Engineer: A cysteine lies among leucines and charged side chains on a helical face of our target, a spore coat protein from Alicyclobacillaceae.

The target sequence is: MACTEALLDALTQTHRALMAYSRCLDVLEDKEERDRFEQVCVDLATQAKTLQDHLLGYALYWGHGRGDVKGSDPA

The starting nanobody is: QVQLQESGGGLVQAGGSLKLSCTASGLTLDYFSVGWFRQIARKKREFVASITSIDGITNYLDSVKGRFIISRDDAKNTLYLQMNSLKPEDTAVYYCAARFASKGLRDPDRYSYWGQGTQVTVSS

Backbone model:
């Protein structure tokens, strides 16, 4: 329960970081700098996927949903 | 170690169809914009199609619009290009590419990750 909420928060913050890098990469003209930040985004996106897969595993393992919980928003 | 690997190229008669695949490893494709480019000898790589990461917006070279369909299957970490009504001028080496951003998708110099290419040959 508490760990799941913390991991949902971690995923939200990771997506926010990816969005910030995307804005930078949209305007960055130097190829070497772009390539460096692209690799940062590769690594961070992999971590985001790991968090998503882990959270999905919790949902499947737990066996019941959050059907009556309103207002849950990972973003 | 990001790797993009194309497959599905080959020989086909004019009017035929091919479906190209591009499988990624070391990179989670869902977060990346991806594109297909093609190269005829001694020319720069030409944009063919792209699909953005978040909203799935597609864009096509005018000469392939209506004949080629780009798609992605993020569960398989794979990008596709369905090529229909093929013409001899579509003969080229086809490359897939990926970048983390949504702009500049027509410019090959803005992509950081590339596959090795797969040959498509369309006979008349």
């Amino acid at each position: 329960m508490a760990c799941t909420e913390a991991l949902l928060d971690a995923l939200t913050q990771t997506h926010r970081a990816l969005m910030a890098y995307s804005r930078c990469l949209d305007v960055l003209e130097d190829k070497e700098e772009r390539d460096r930040f692209e690799q940062v985004c590769v690594d961070l996106a992999t971590q985001a996927k790991t968090l998503q897969d882990h959270l999905l595993g919790y949902a499947l393992y737990w066996g019941h949903g959050r059907g009556d919980v309103k207002g849950s928003d990972p973003a | 170690q990001v790797q993009l690997q194309e497959s599905g190229g080959g020989l086909v008669q004019a009017g035929g169809s091919l479906k190209l695949s591009c499988t990624a490893s070391g990179l989670t494709l869902d977060y990346f914009s991806v594109g297909w480019f093609r190269q005829i000898a001694r020319k720069k790589r030409e944009f063919v199609a792209s699909i953005t990461s978040i909203d799935g917006i597609t864009n096509y070279l005018d000469s392939v619009k209506g004949r080629f369909i780009i798609s992605r299957d993020d569960a398989k970490n794979t990008l596709y290009l369905q090529m229909n009504s093929l013409k001899p001028e579509d003969t080229a080496v086809y490359y897939c590419a990926a970048r983390f951003a949504s702009k500049g998708l027509r410019d090959p110099d803005r992509y950081s990750y590339w596959g090795q290419g797969t040959q498509v040959t369309v006979s008349s």

How do they meet?

Analyst: All structures and outcomes here are computed, with nothing measured experimentally. Numbering runs sequentially along each chain, without an antibody scheme. The binder's CDR3 loop sets Phe100 against that cysteine, Cys41, while its CDR1 loop reaches the target's His15, Val42 and Lys49. This design is our first baseline.

Engineer: The first round makes two replacements, F32V in CDR1 and S102H in CDR3. What happens?

Analyst: The predicted effect is neutral, so the baseline stays. The smaller Val32 loses phenylalanine's contact with target Val42, while His102 adds a hydrogen bond to target Ser22. Loss and gain may offset each other.

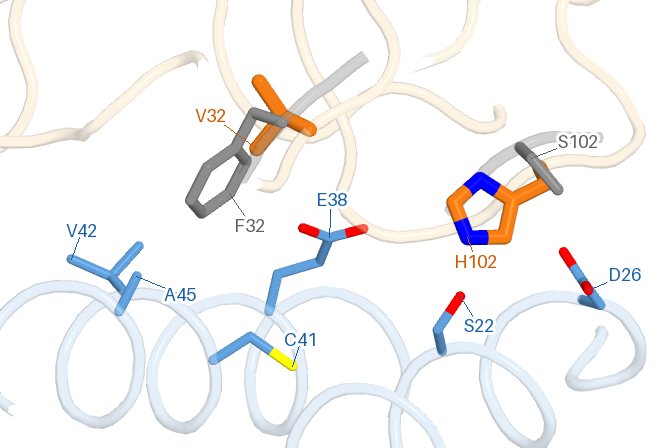
F32V and S102H near target Ser22, Asp26 and Val42, with old side chains gray, new ones orange and target residues blue. Here and below, any dashes link polar atoms that lie close in one sampled model; the text counts only contacts that most of the models share.

Engineer: What about G26T in CDR1 with F100Y?

Analyst: The pair is computed to be unfavorable. Binder Gly26 only grazes target Val42, whereas Phe100 nestles among target Leu18, Ser22, Leu25 and Cys41. The variant cannot be placed reliably, so contacts do not explain the decline.

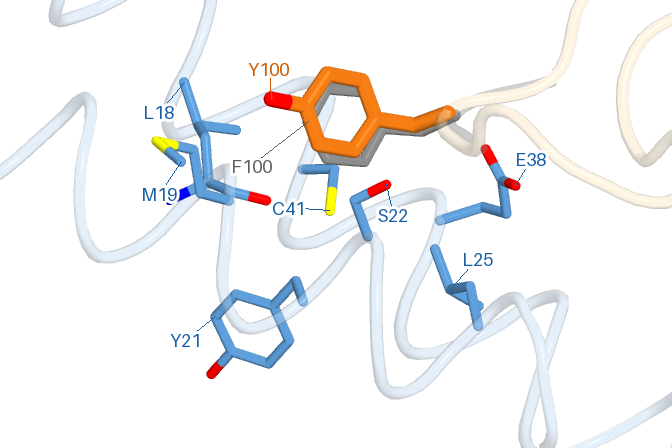
F100Y with target Leu18, Ser22, Leu25 and Cys41.

Engineer: And L27F with Y31K, both in CDR1?

Analyst: They are expected to reduce affinity sharply. In the baseline, Leu27 rests on target Val42, and Tyr31 hydrogen-bonds to target His15 and Gln52 while covering Leu18, Ala45 and Ala48. The new arrangement is uncertain. A flexible, charged lysine plausibly substitutes poorly for that ring, though L27F may contribute.

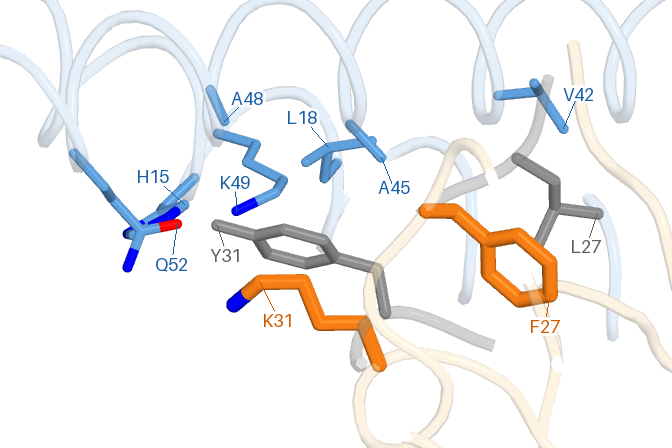
L27F and Y31K with target His15, Val42 and Gln52.

Engineer: How do R99K and Y113F in CDR3 fare?

Analyst: They are computed to be favorable, and both enter the baseline. Arg99's hydrogen bond to the target's Leu25 backbone disappears, and Lys99 merely brushes target Glu38. Phe113 gives up hydrogen bonds to target Gln39 but stays against Glu38 and Val42. Elsewhere, binder Arg110 settles against target Arg34, and binder Tyr111 gains a backbone bond to target Lys31, so the loop may sit better overall.

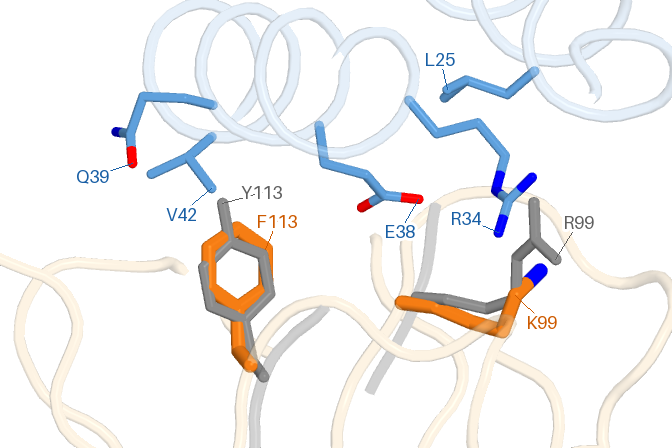
R99K and Y113F with target Leu25, Glu38, Gln39 and Val42.

Engineer: What do F32D and the CDR3 replacement K103N do?

Analyst: Their predicted effect is strongly negative. Phe32 ordinarily leans on target Val42 and Lys103 on target Asp26, and no dependable placement emerges for the variant. Putting a carboxylate beside valine could be costly, as could removing a positive charge near aspartate.

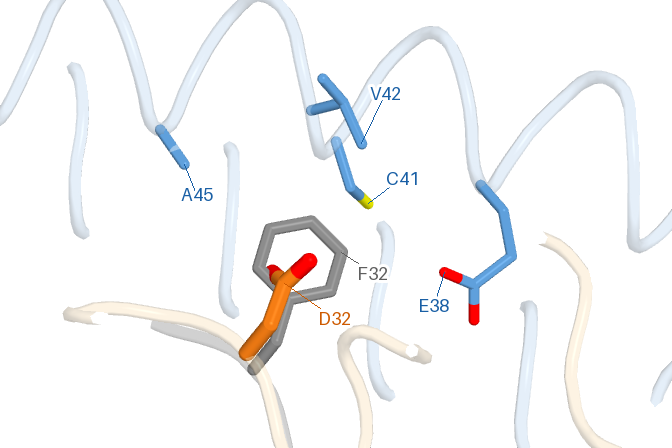
F32D with target Glu38, Cys41, Val42 and Ala45.

Engineer: Suppose T28V in CDR1 comes with K99Y and F100Y?

Analyst: That is expected to reduce affinity. Val28 keeps threonine's contact with target Lys49, and Tyr99, like lysine, hardly reaches target Glu38. Tyr100 adds a hydrogen bond to the target's Leu18 backbone, while binder Tyr111 loses its bond to target Lys31. These mixed changes offer no clear explanation.

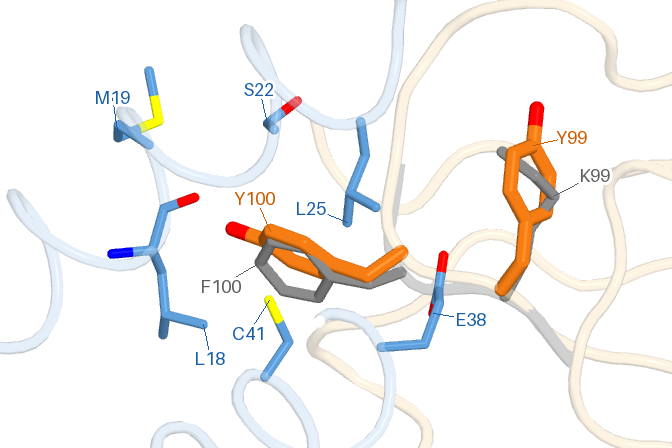
K99Y and F100Y with target Leu18, Leu25 and Glu38.

Engineer: This round combines Y31F with R110T and S112Y in CDR3. What is the result?

Analyst: It is computed to be highly unfavorable, with no trustworthy structure. Phe31 lacks the hydroxyl for bonding to target His15 and Gln52. Thr110 shortens a side chain lying against target Arg34, and Tyr112 puts a bulky ring where serine bonds to target Asp35. Any of these could matter.

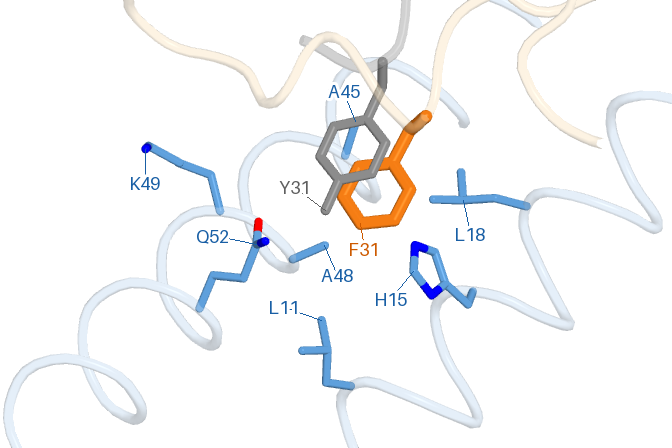
Y31F with target His15, Leu18 and Gln52.

Engineer: What about T28V with F100Y?

Analyst: This pair is expected to enhance affinity and is carried forward. Val28 touches target Ala45 as well as Lys49. Tyr100 keeps phenylalanine's contacts and bonds to the target's Leu18 backbone, which may give its hydroxyl a partner in largely nonpolar surroundings. The earlier triple replacement differs only by K99Y, so tyrosine at 99 accounts for its poorer prediction.

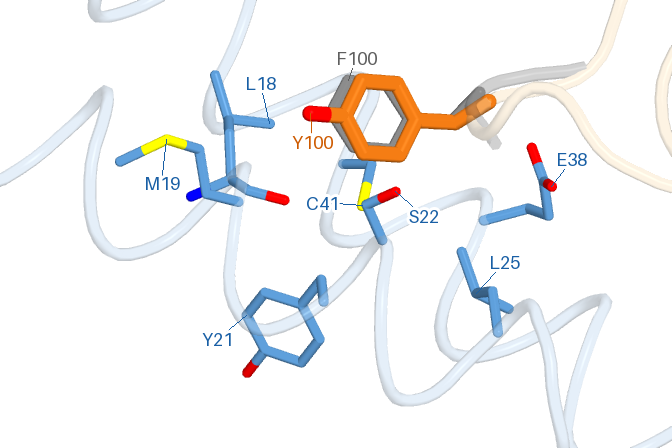
F100Y with target Leu18, Ser22, Leu25 and Cys41.

Engineer: How about F32L, S112D and F113W?

Analyst: The predicted effect is strongly negative, and the binder's position is unresolved. The baseline's Phe32 and Phe113 both touch target Val42, and reshaping them may spoil that fit. Asp112 would also bring negative charge to where serine meets target Asp35 and Glu38, suggesting repulsion.

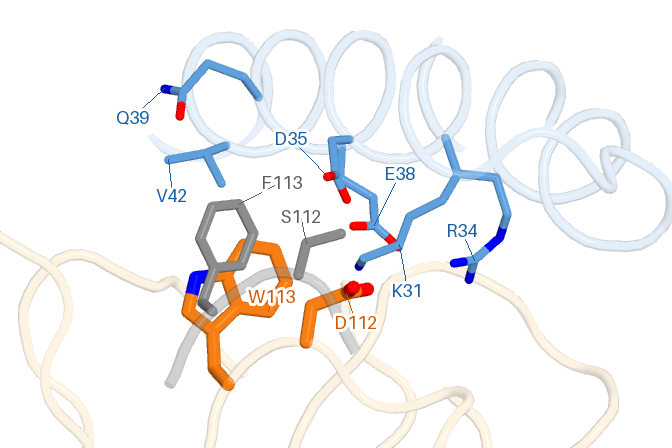
S112D and F113W with target Asp35, Glu38 and Val42.

Engineer: What follows from D30E and V34L in CDR1, together with R110W?

Analyst: The predicted effect is positive, and all three join the baseline. Binder positions 30 and 34 make no consistent target contact just before or after the change. Trp110 removes a positive charge beside target Arg34 and lies against both Arg34 and Asp26. Binder residues 101 to 103 also gain backbone bonds to target Glu38 and Asp26. Relieved repulsion and broader packing are plausible reasons, though R110W is not isolated.

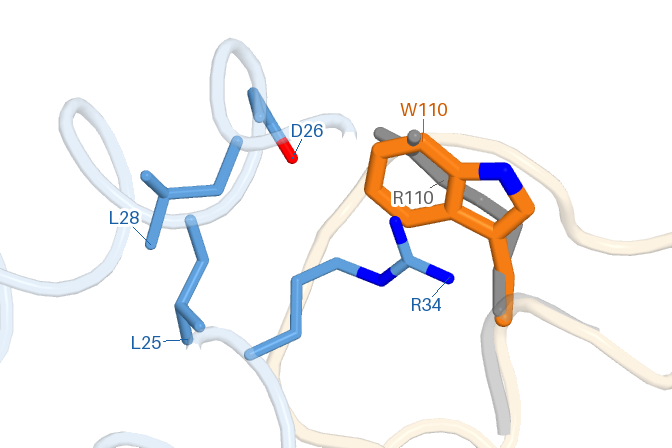
R110W with target Leu25, Asp26, Leu28 and Arg34.

Engineer: And Y100F with S112G?

Analyst: They are expected to reduce affinity greatly. Phe100 stays in its pocket but loses the bond to target Leu18. Gly112 trades serine's bond to target Asp35 for a backbone bond to Glu38. Both hydroxyls may matter, and glycine may also loosen the loop.

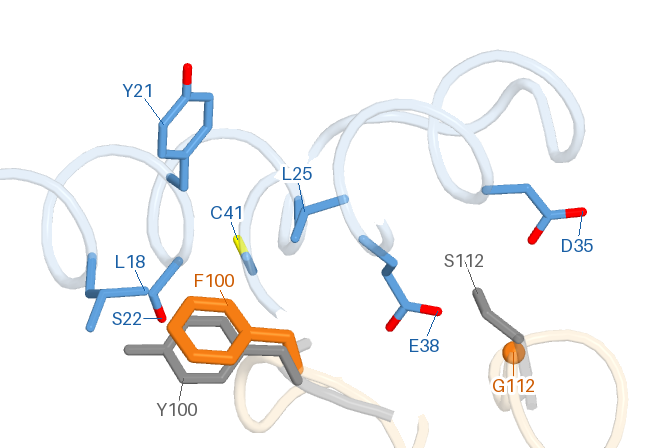
Y100F and S112G with target Leu18, Asp35 and Glu38.

Engineer: Where do G26N and S102A leave us?

Analyst: Predicted affinity is essentially unchanged, and neither is kept. Asn26 only skims target Val42 and Thr46, adding little over glycine. Ala102 preserves the bond to target Asp26, which uses the binder's backbone and so needs no serine hydroxyl.

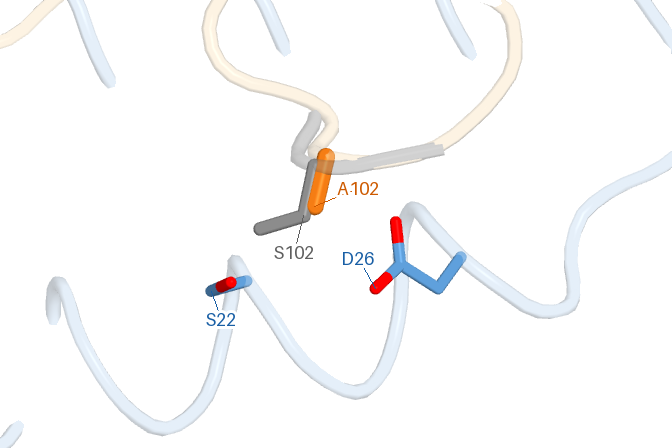
S102A with target Ser22 and Asp26.

Engineer: What of a round with L27Q, K99R and S102N?

Analyst: It is computed to be very unfavorable. Gln27 exchanges nonpolar contact with target Val42 for hydrogen bonds to that residue's backbone and Thr46. Arg99 forms a salt bridge with target Glu38 but approaches the positive Arg34, while Asn102 keeps its backbone bond. Binder Phe32 also leaves Val42, and Tyr100 loses its bond to target Leu18. The new polar contacts apparently cannot repay those disturbances.

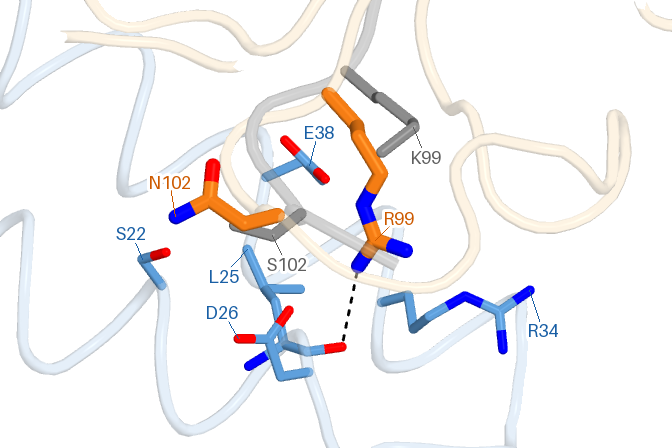
K99R and S102N with target Asp26, Arg34 and Glu38.

Engineer: How does Y100F do alongside Y111R?

Analyst: The predicted effect is strongly negative, with no reliable geometry to inspect. Phe100 lacks the hydroxyl that reaches target Leu18. Binder Tyr111 bonds through its backbone to target Lys31, so arginine there might bring like charges together.

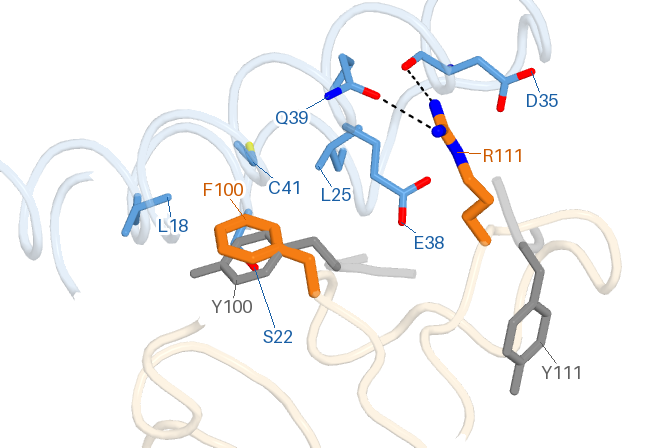
Y100F and Y111R with target Leu18, Asp35 and Glu38.

Engineer: And the neighboring replacements Y100I and A101V?

Analyst: They are expected to reduce affinity substantially. Of tyrosine's four packing partners on the target, Ile100 retains only Cys41. Val101 adds target Asp26 to alanine's Leu25 contact, but binder Ser102 loses its backbone bond. Isoleucine probably leaves the pocket underfilled.

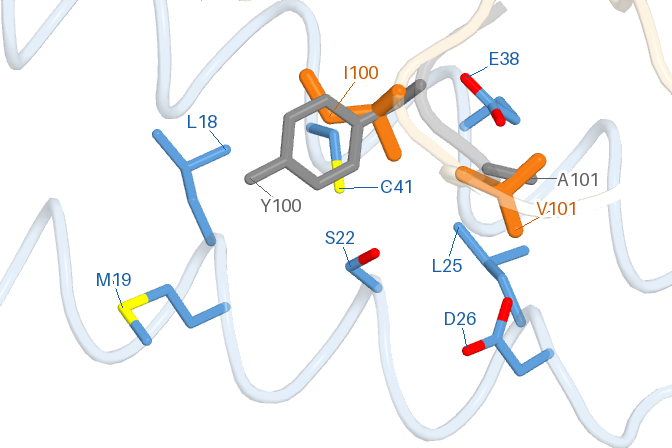
Y100I and A101V with target Leu18, Leu25, Asp26 and Cys41.

Engineer: What happens with Y31F, K99R and F113Y?

Analyst: The combination is computed to be highly unfavorable. Phe31 still covers target Leu18, Ala45 and Ala48 but loses His15 and Gln52. Arg99 gains salt bridges to target Asp26 and Glu38 while nearing Arg34, and Tyr113 regains bonds to target Gln39. The missing hydroxyl at 31 is a plausible cause, but the other two replacements also undo an earlier predicted gain.

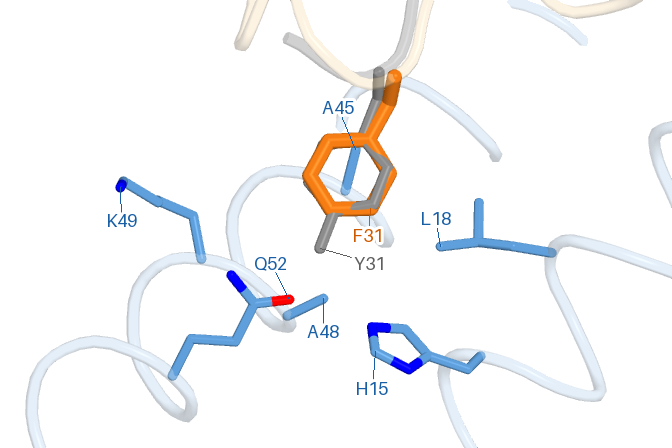
Y31F with target His15, Ala45, Ala48 and Gln52.

Engineer: How do K99Y and W110S compare with the baseline?

Analyst: Their predicted effect is strongly negative, and the variant's contacts are uncertain. Serine is probably too small to span target Asp26 and Arg34 as Trp110 does. Lys99 scarcely meets target Glu38, yet tyrosine there is already disfavored in an earlier comparison, so both may contribute.

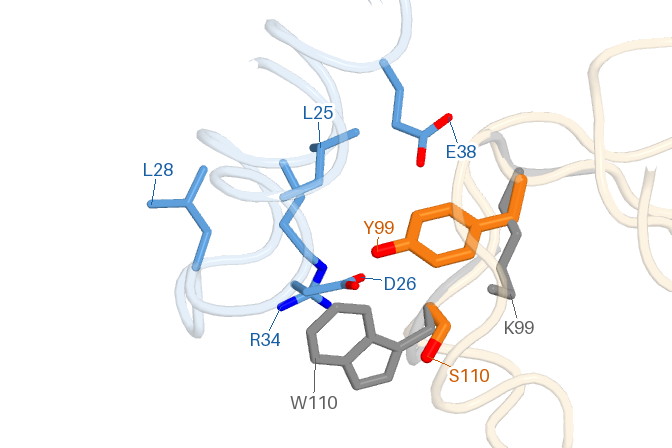
K99Y and W110S laid onto the baseline's pose, with target Asp26, Arg34 and Glu38.

Engineer: And Y100F with F113Y?

Analyst: That is computed to be unfavorable. Both rings keep their packing, but position 100 loses its bond to target Leu18 while 113 gains bonds to target Gln39. Where a hydroxyl sits seems to matter more than simply adding hydrogen bonds.

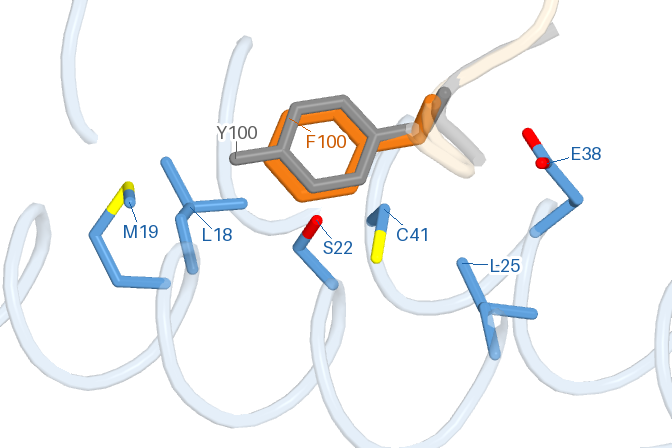
Y100F with target Leu18, Ser22, Leu25 and Cys41.

Engineer: Which design comes out best overall?

Analyst: The one carrying T28V, D30E, V34L, R99K, F100Y, R110W and Y113F. It is computed to be far more favorable than the start, with a confidently predicted interface.

Its sequence is: QVQLQESGGGLVQAGGSLKLSCTASGLVLEYFSLGWFRQIARKKREFVASITSIDGITNYLDSVKGRFIISRDDAKNTLYLQMNSLKPEDTAVYYCAAKYASKGLRDPDWYSFWGQGTQVTVSS

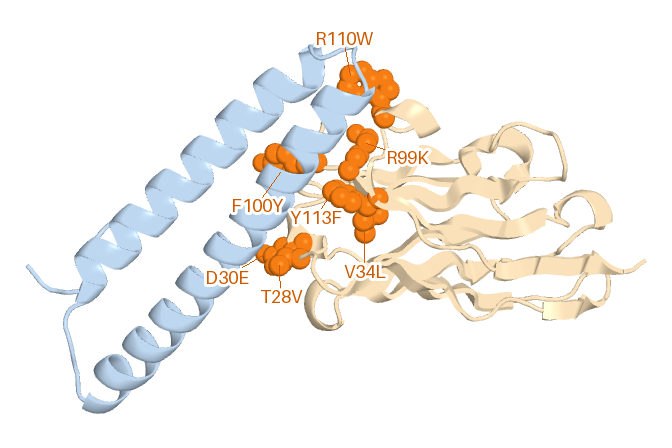
The whole final complex, with the target pale blue, the binder pale orange and side chains that differ from the start as orange spheres.

Engineer: So what does this target want from a binder?

Analyst: The predictions favor two tyrosines that combine packing with hydrogen bonding: Tyr31 reaching target His15 and Gln52, and Tyr100 filling the pocket between target Leu18 and Cys41. They favor nonpolar Leu27, Phe32 and Phe113 around target Val42, a broad, uncharged Trp110 against target Arg34, and a small, polar Ser112 beside target Asp35. Lysine is preferred at binder position 99, while 102, which bonds through its backbone, appears more tolerant.

The predictions disfavor designs that strip either tyrosine of its hydroxyl or ring, put aspartate at 32 or 112, or carry arginine or tyrosine at 99. Because the replacements come in groups, most of these single-position preferences remain inferences.